Designing a nanobody against a bacterial phosphate hydrolysis protein

The target is the 5-bromo-4-chloroindolyl phosphate hydrolysis protein of Loigolactobacillus bifermentans.

Target sequence: MALVLGLLLHYYLKRKQPVDETVPTASPERLAHYRSLGMSNADIRFFRSTMQTAAQQIEQLETNMAAAPKLKAIELHDEPVQVSQATFKALVQTPQKLTVAADFLYRHLPRLVQLSQDYLAISQHTVKDKDTYTVLSESAALITELAQTLKADYQQVVADDQADLAVNMQLAREELAKANAEKEPSDNDRN

Starting nanobody, numbered sequentially along the chain: QVKLEESGGGLVQAGGSLRLSCAASGSLIAIESIGWFRQAPGKEREFVADINLINGNTYYADSVKGRFTIYRDNYKNTVYLQMNSLKPEDTAVYYCNAKHLFLSGGYWGQGTQVTVSS

Predicted structure:
């Protein structure tokens, strides 16, 4: 409650500051990009709403993973926050990739946020017995496994970039070969 | 929450250079761009430059093109404004601004004074 009210008040106060927007801004460029991809206003609203939720979840994950020594160690090793941020950026840049990111957006990221929150809640119990430490250890193992699943999600989202580069490299090689062939027959006395 | 802290302002002779820094604390995941605005006494705040954090593109006001360069440190949450060939009309309080991807408005720093003497 207080965190949500604090965010709303901060947002409200920022809106009331002096005129803060002039030309050029990045927002009109981003909207033009989405429209150039054929997205309707409804598609853009759905995309932006989905990504706003993901951004909030990534912010929460970052807070959670920094809040306990075991979770910090998992972030140092498997980097689930950094991987989620990279996946998020790729989706903002290329909305068509939403279809291959559905498991990330609706299953893996939300689950990791919830598991990390539950870990923290239990880790803060004043009295912990053997069963408590067993649950914490098992939860940390699941958190690690899910962090590794996020790496696979990222790789699936960026797989098309590698394919696109391969196509563009082949086209460039063909263009260079054509230019050299046209130059070679008519420019041989310079050799 | 994102907090922005400017530094690097000061007094400089016309023709001189300054580099402003905007250090951001907090999560930048939902921040589309970070940039600079300036406000001279009695005037409205005006755009100077910004850098898009998603694609790296930069934008400049016509009055500063070729003299100012905006860039970020890829490993820090810091955006720099290199200001060369400064003129007395560049005198202003310079504000760092972060624009949000999803919400109207954004975040502002408290400003740093730049004074260019003739």
């Amino acid at each position: 409650m207080a965190l949500v009210l604090g965010l709303l008040l901060h947002y409200y106060l920022k809106r009331k500051q002096p005129v803060d927007e002039t030309v050029p801004t990045a927002s009109p460029e981003r909207l033009a990009h989405y429209r150039s991809l054929g997205m309707s206003n409804a598609d853009i609203r759905f995309f932006r709403s989905t990504m706003q939720t993901a951004a909030q979840q990534i912010e929460q994950l970052e807070t959670n993973m920094a809040a306990a020594p075991k979770l910090k160690a998992i972030e140092l090793h498997d980097e689930p926050v950094q991987v989620s941020q990279a996946t998020f950026k790729a989706l903002v840049q290329t909305p068509q990739k939403l279809t291959v990111a559905a498991d990330f957006l609706y299953r893996h990221l939300p689950r990791l946020v919830q598991l990390s929150q539950d870990y923290l809640a239990i880790s803060q119990h004043t009295v912990k017995d053997k069963d408590t430490y067993t649950v914490l250890s098992e939860s940390a193992a699941l958190i690690t496994e899910l962090a590794q699943t996020l790496k696979a999600d990222y790789q699936q989202v960026v797989a098309d970039d590698q394919a696109d580069l391969a196509v563009n490299m082949q086209l460039a090689r063909e263009e260079l070969a054509k230019a050299n062939a046209e130059k070679e027959p008519s420019d041989n006395d310079r050799n | 929450q994102v907090k922005l802290e400017e530094s690097g302002g000061g007094l400089v002779q016309a023709g001189g250079s300054l580099r402003l820094s905007c250090a951001a604390s907090g999560s930048l995941i939902a921040i589309e761009s970070i940039g600079w605005f300036r406000q001279a006494p009695g005037k409205e705040r005006e755009f100077v430059a910004d850098i898009n954090l998603i694609n790296g593109n930069t934008y400049y006001a016509d009055s500063v093109k070729g003299r100012f360069t905006i860039y970020r440190d890829n490993y820090k949450n810091t955006v720099y404004l290199q200001m060369n060939s400064l003129k007395p009309e560049d005198t202003a309080v310079y504000y760092c601004n972060a624009k949000h991807l999803f919400l109207s408005g954004g975040y502002w720093g408290q400003g740093t004074q730049v004074t260019v003497s003739s």

All structures and binding outcomes here are computed predictions, not measurements.

The first variant is S27T/Y59I/L101K/Y107F. In the starting binder, our baseline, S27 rests against target E59, Y59 hydrogen-bonds to target E29, and Y107 has no stable contact. L101, in CDR3, lies on target F88 and V92 and makes a backbone hydrogen bond to target R48. What these substitutions do, basically, is sharply reduce predicted binding. No reliable pose emerges. A charged lysine on a hydrophobic patch is a plausible cause, but it is not tested alone.

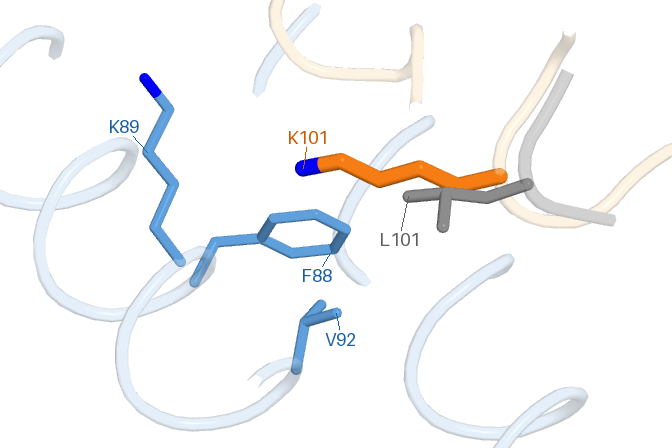
L101K laid onto the earlier pose near target F88, K89 and V92, with the old side chain gray, the new one orange and target residues blue. These views use one predicted model apiece and draw its polar contacts as dashes; the discussion ignores those that don't recur across predictions.

Y59F removes the hydroxyl from the CDR2 tyrosine that hydrogen-bonds to target E29. The effect on predicted binding, judged against the baseline, is neutral. The pose shifts and F59 finds no lasting partner, so the hydrogen bond appears dispensable. The baseline keeps Y59.

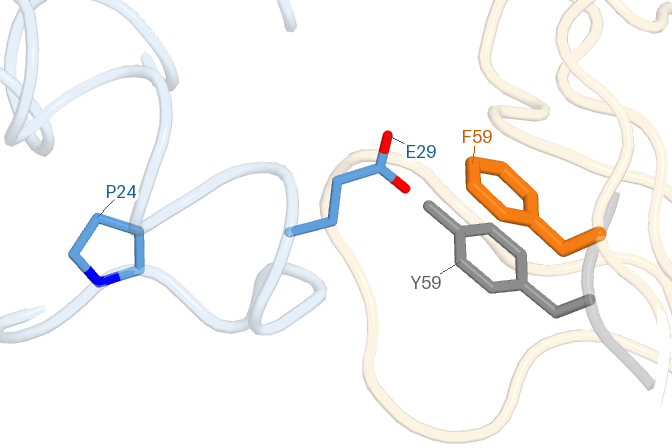
Y59F with target P24 and E29.

In S27P/K99Q/L101I/S104L, the binder again changes S27, against target E59, and L101, against target F88 and V92. K99 has no stable contact, and S104 grazes target Y11 and R15. The binder bearing these substitutions is predicted to underperform the baseline badly. Its placement is uncertain. Proline may distort CDR1, or the branched isoleucine may fit the leucine site poorly.

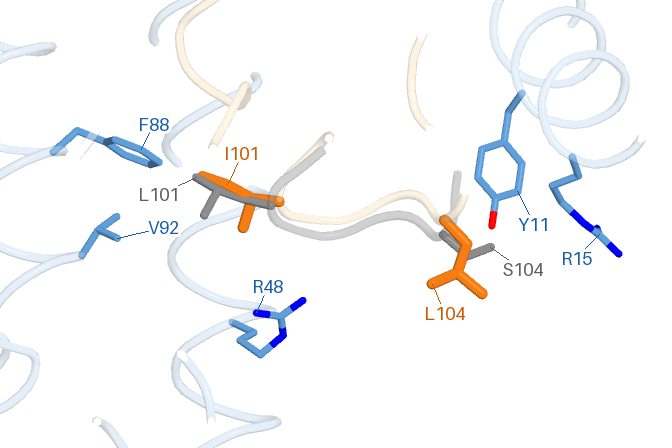
L101I and S104L laid onto the earlier pose, with target Y11, R15, R48, F88 and V92.

L101F/S104T alters only CDR3: the leucine on target F88 and V92, and the serine skimming target Y11 and R15. Carrying this pair, the binder is expected to bind far worse than the baseline. There is no dependable pose. Phenylalanine is hydrophobic too, so the site may be selective for shape, although the threonine could contribute.

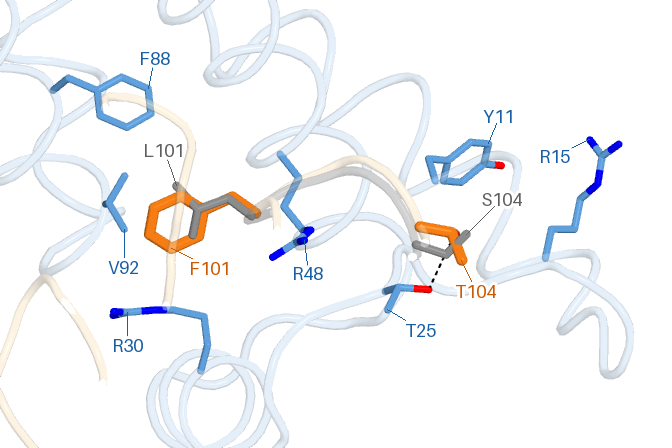
L101F and S104T, with target residues including R48, F88 and V92.

Next comes E32D/L53Y/Y59R/G105E. Binder E32, in CDR1, lies against target A26 and hydrogen-bonds to target S27. L53 brushes target K89, Y59 hydrogen-bonds to target E29, and G105 has no regular partner. For this variant, the interface is predicted to bind better, and it becomes the baseline. In a shifted pose, D32 forms a salt bridge with target R30 and R59 forms one with target E29. Y53 makes a backbone hydrogen bond to target K89, while E105 stays free. Matching neighboring target charges with their opposites probably helps, though no substitution can be credited individually.

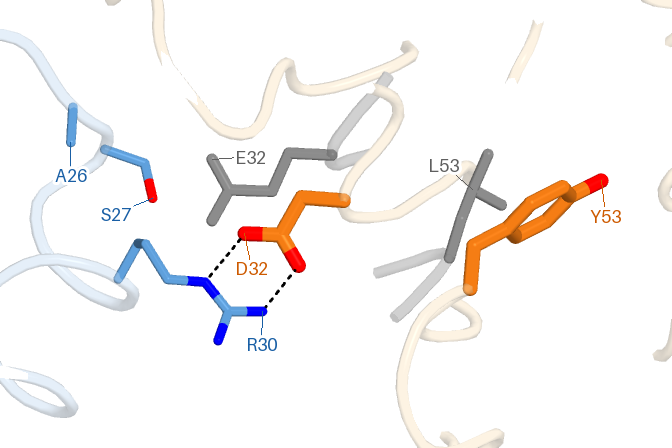
E32D and L53Y, with target A26, S27 and R30.

I29S/D32E changes two CDR1 residues. I29 nestles among target A55, I58, Q85 and F88, and D32 pairs with target R30. The model estimates that the substitutions greatly diminish binding. It cannot place the binder with confidence. Glutamate preserves the charge, whereas serine gives up most of a hydrophobic side chain, making I29S the likelier cause.

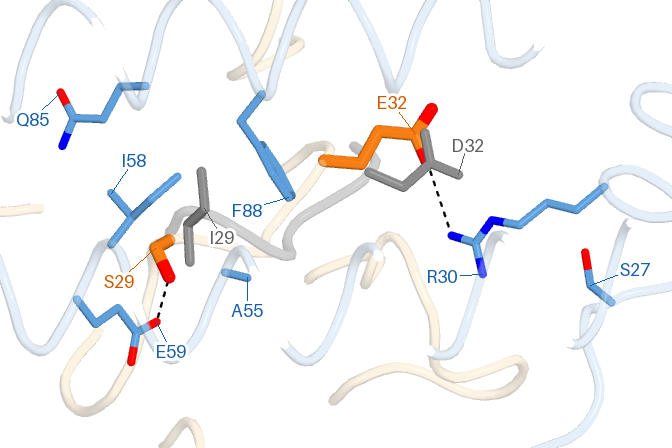
I29S and D32E, with target residues including R30, A55, I58 and F88.

A30S/S104P involves peripheral positions: binder A30 has no stable contact, and S104 now just reaches target T25. What the pair does is boost predicted binding, and both are carried forward. S30 brushes target A55, P104 lightly meets the target loop at T25, A26 and S27, and binder S27 gains a hydrogen bond to target E59. Proline may steady CDR3 by restricting its backbone, but these light contacts do not settle the reason.

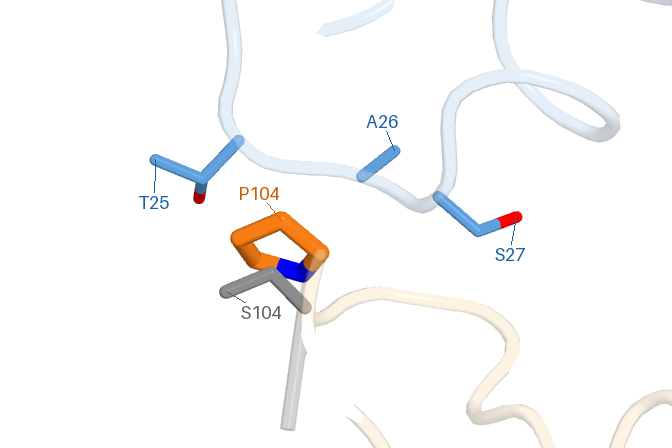
S104P with target T25, A26 and S27.

I29S/L103K replaces the isoleucine among target A55, I58, Q85 and F88, along with a CDR3 leucine that skims target A26 and S27. The computed effect on binding, relative to the baseline, is a large reduction. S29 retains only a faint contact with target F88, and K103 has no steady partner. Both variants containing I29S fare poorly, which suggests that this pocket needs nonpolar bulk.

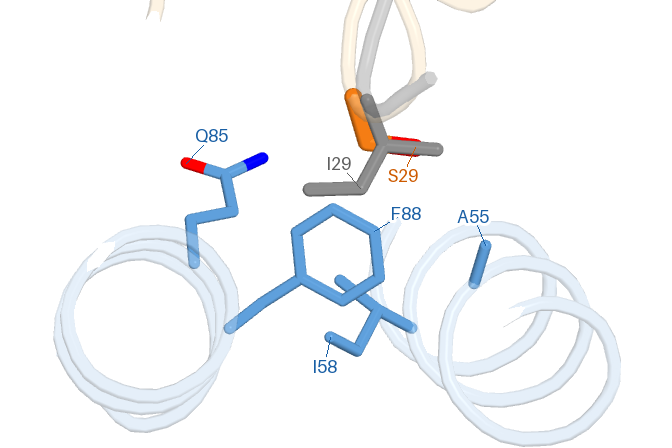
I29S with target A55, I58, Q85 and F88.

I29W/D32S puts a large ring system in place of that same isoleucine and replaces the aspartate paired with target R30. The binder bearing them falls far below the baseline in predicted binding. No convincing pose is found. Tryptophan may overfill the pocket, and serine cannot make a salt bridge; either could account for the loss.

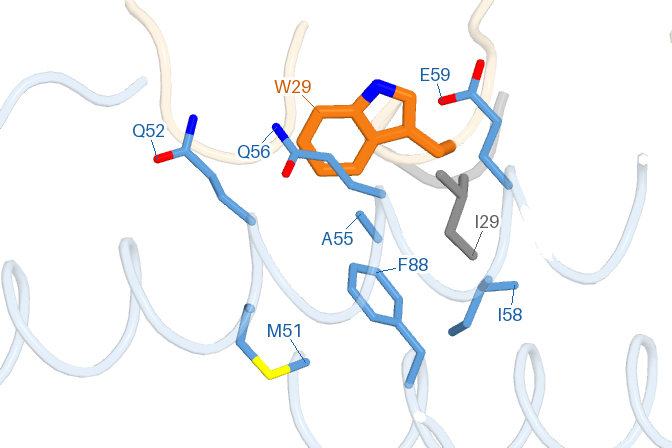
I29W laid onto the earlier pose, with target residues including A55, I58, E59 and F88.

H100D changes a CDR3 histidine that only grazes target S27. Carrying it, the binder is predicted to bind better than the baseline, so D100 is kept. The aspartate touches target S27 just as lightly, and binder S27 loses its hydrogen bond to target E59. The gain belongs to this single substitution, yet the contacts do not explain it.

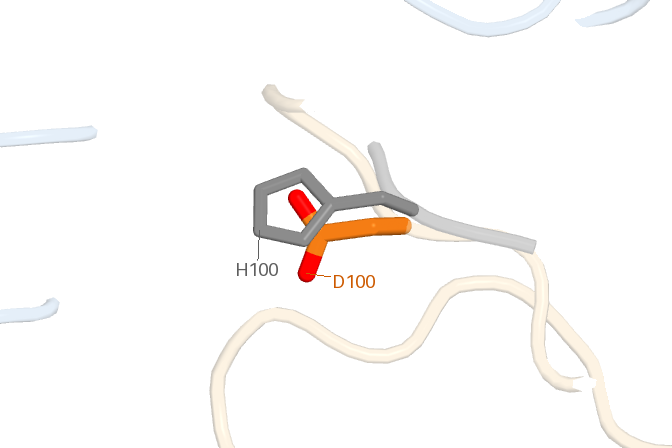
H100D, with no target residue near enough to be drawn.

Y53R/I54T turns to CDR2, where Y53 makes a backbone hydrogen bond to target K89 and I54 covers target K89, V92 and Q93. For this variant, the modelled interface binds far worse. R53 puts a positive charge close to target K89, and T54 touches only target Q93. Binder L101 regains its backbone bond to target R48, and binder R72 no longer sits near the like charge of target K89. Repulsion at position 53 and lost packing at 54 probably outweigh those changes.

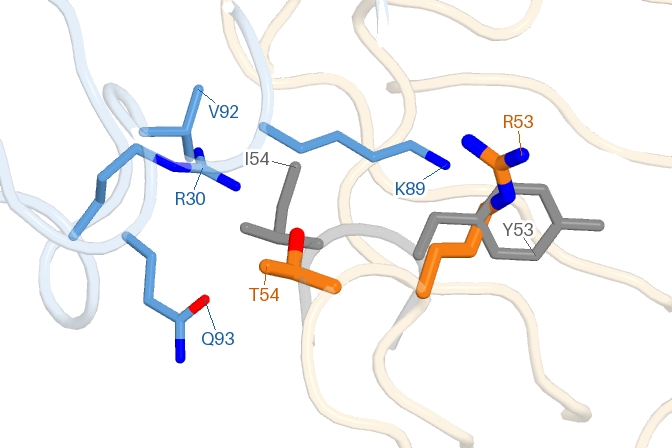
Y53R and I54T, with target R30, K89, V92 and Q93.

I29V trims one carbon from the binder side chain seated among target A55, I58, Q85 and F88. The model estimates that binding is essentially unchanged, and the baseline keeps I29. Valine still meets target A55 and I58, and touches target E59 instead of Q85 and F88. A slightly smaller branched hydrophobic residue seems sufficient here.

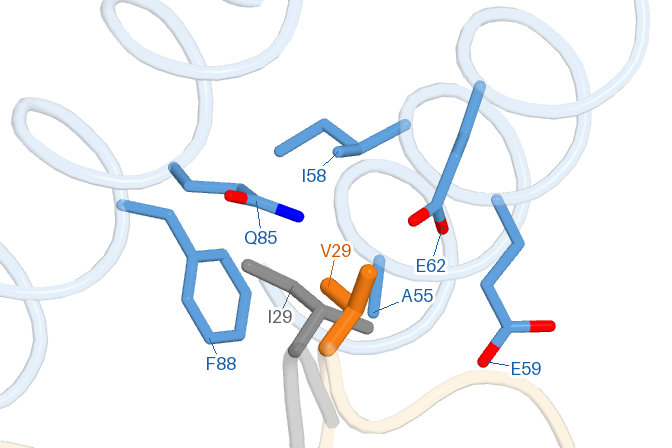
I29V with target A55, I58, E59, E62, Q85 and F88.

I29K/N52Y/Y53W/R59G changes the pocket isoleucine and three CDR2 residues. N52 brushes target R30, Y53 bonds through the backbone to target K89, and R59 pairs with target E29. What this set does is cut predicted binding severely. With no trustworthy pose, the causes remain uncertain, but lysine in a largely nonpolar pocket and a lost salt bridge are both candidates.

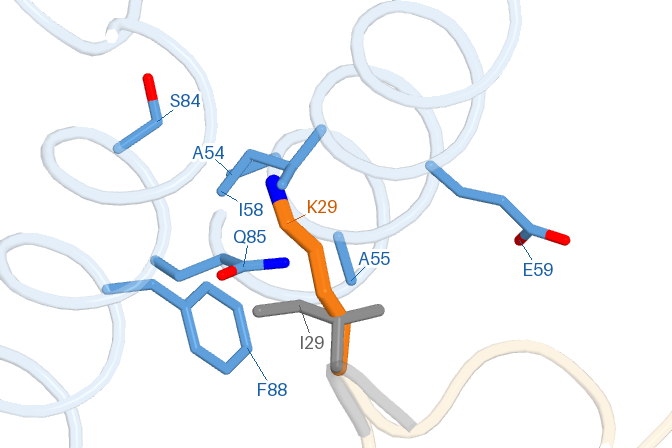
I29K laid onto the earlier pose, with target residues including A55, I58, Q85 and F88.

I54W enlarges the binder residue lying on target K89, V92 and Q93. The predicted effect against the baseline is a large reduction in binding. Tryptophan touches the same residues, but binder Y53 loses its backbone bond to target K89. Hydrogen bonds gained from binder S27 to target E59 and binder L101 to target R48 do not compensate, nor does separating binder R72 from target K89. The bulky ring may disturb how CDR2 sits.

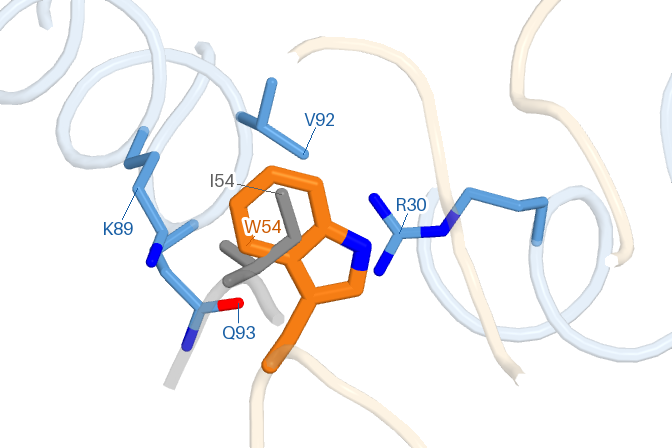
I54W with target R30, K89, V92 and Q93.

I54V instead shortens the isoleucine on target K89, V92 and Q93. The binder bearing it is predicted to underperform the baseline. Valine keeps target V92 and Q93 but no longer reaches target K89. The trimming tolerated at binder position 29 thus has a cost here, suggesting that position 54 needs a closer match in size.

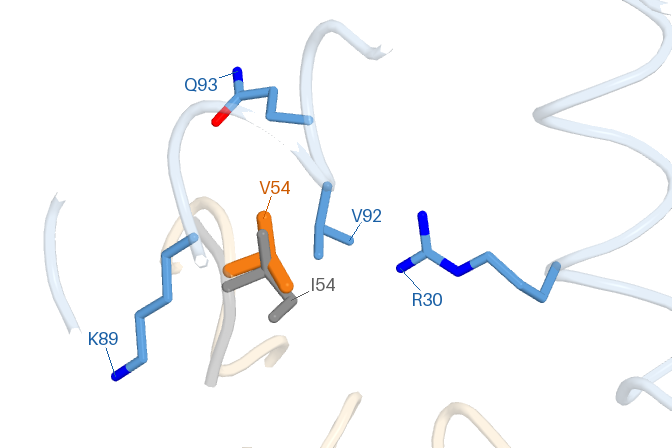
I54V with target R30, K89, V92 and Q93.

D32E/R59I changes the binder residues that form salt bridges with target R30 and E29, respectively. Carrying both, the binder is expected to bind worse than the baseline. E32 preserves the bridge to target R30 and also lies against it, whereas I59 has no stable contact. Target R48 gains a backbone bond from binder L101 but loses packing with binder F102. The missing bridge to target E29 is the most obvious suspect, though it is not isolated.

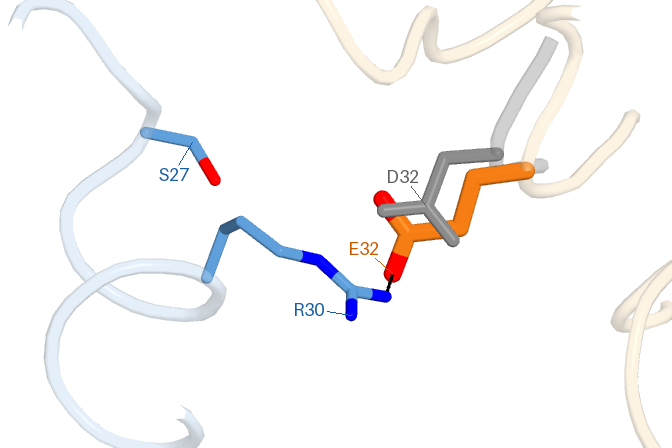
D32E with target S27 and R30.

F102H replaces the CDR3 ring that spreads across target R48, M51, Q52, A55 and F88 and makes a backbone hydrogen bond to target R48. For this variant, the interface is predicted to bind far worse. Histidine retains only the packing on target R48 and Q52, and binder Y53 loses its bond to target K89. Binder S27 and I29 gain contacts with target E59, to little avail. A smaller, more polar ring apparently cannot cover this hydrophobic surface.

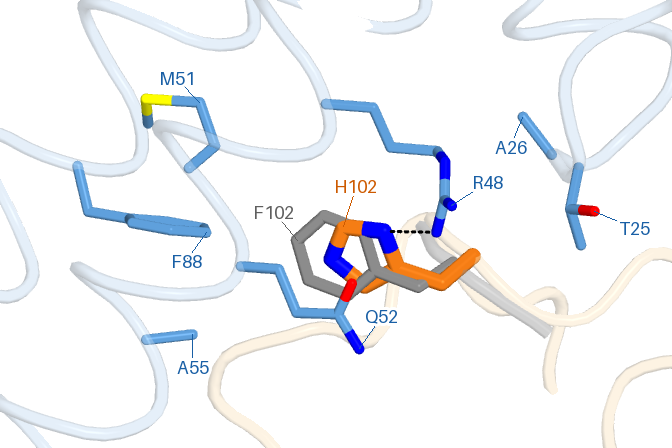
F102H with target residues including R48, M51, Q52, A55 and F88.

In D32N/R59K/D100E/L101E, binder D32 and R59 start out paired with target R30 and E29. D100 grazes target S27, and L101 lies on target R30, F88 and V92. The model estimates that these substitutions greatly diminish binding. The pose is different: N32 only hydrogen-bonds to target R30, and K59 and E100 have no steady partners. E101 still touches target R30, hydrogen-bonds to target Y34, and makes a salt bridge and a backbone bond with target R48, but it leaves target F88 and V92. The new polar contacts seem a poor exchange for the lost packing and charge pairs.

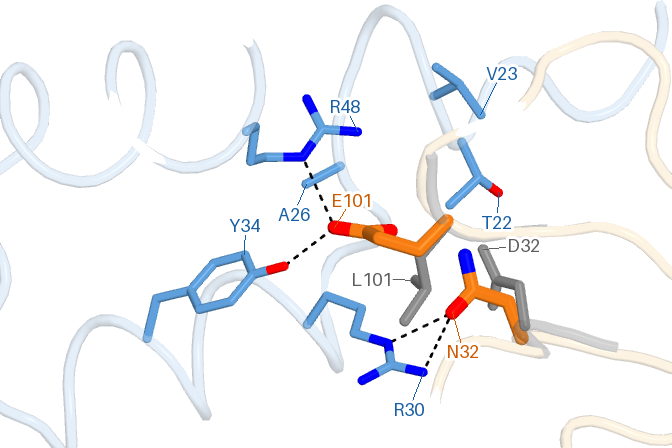
L101E and D32N, with the old binder laid onto the new pose and target residues including R30, Y34 and R48.

The best design overall is the baseline established by H100D, carrying A30S/E32D/L53Y/Y59R/H100D/S104P/G105E. It is predicted to bind far better than the starting nanobody, with a confidently modelled interface.

Final sequence: QVKLEESGGGLVQAGGSLRLSCAASGSLISIDSIGWFRQAPGKEREFVADINYINGNTRYADSVKGRFTIYRDNYKNTVYLQMNSLKPEDTAVYYCNAKDLFLPEGYWGQGTQVTVSS

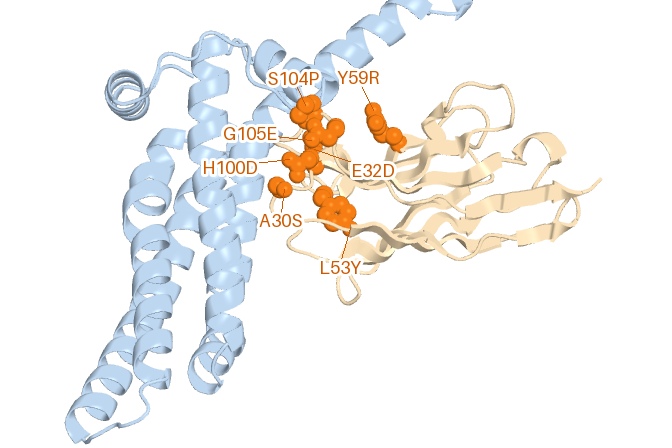
The final complex, with the target pale blue, the binder pale orange and side chains that differ from the start as orange spheres.

The predictions favor a binder with well-fitted hydrophobic side chains around target F88 and V92. Binder position 29 suits isoleucine or valine against target A55 and I58. Position 54 prefers isoleucine on target K89, V92 and Q93, and position 102 prefers phenylalanine across target M51, A55 and F88. Leucine is the safest choice at 101: every variant replacing it fares far worse in the predictions, although none changes it alone.

Around this core, the predictions favor an acidic residue at binder position 32 facing target R30, and arginine at 59 facing target E29. Tyrosine at 53 and proline at 104 belong to favored combinations, and aspartate at 100 helps for reasons the contacts leave open. The predictions argue against polar, charged or oversized replacements in the hydrophobic core, against further positive charge near target K89, and against trading close packing for extra hydrogen bonds.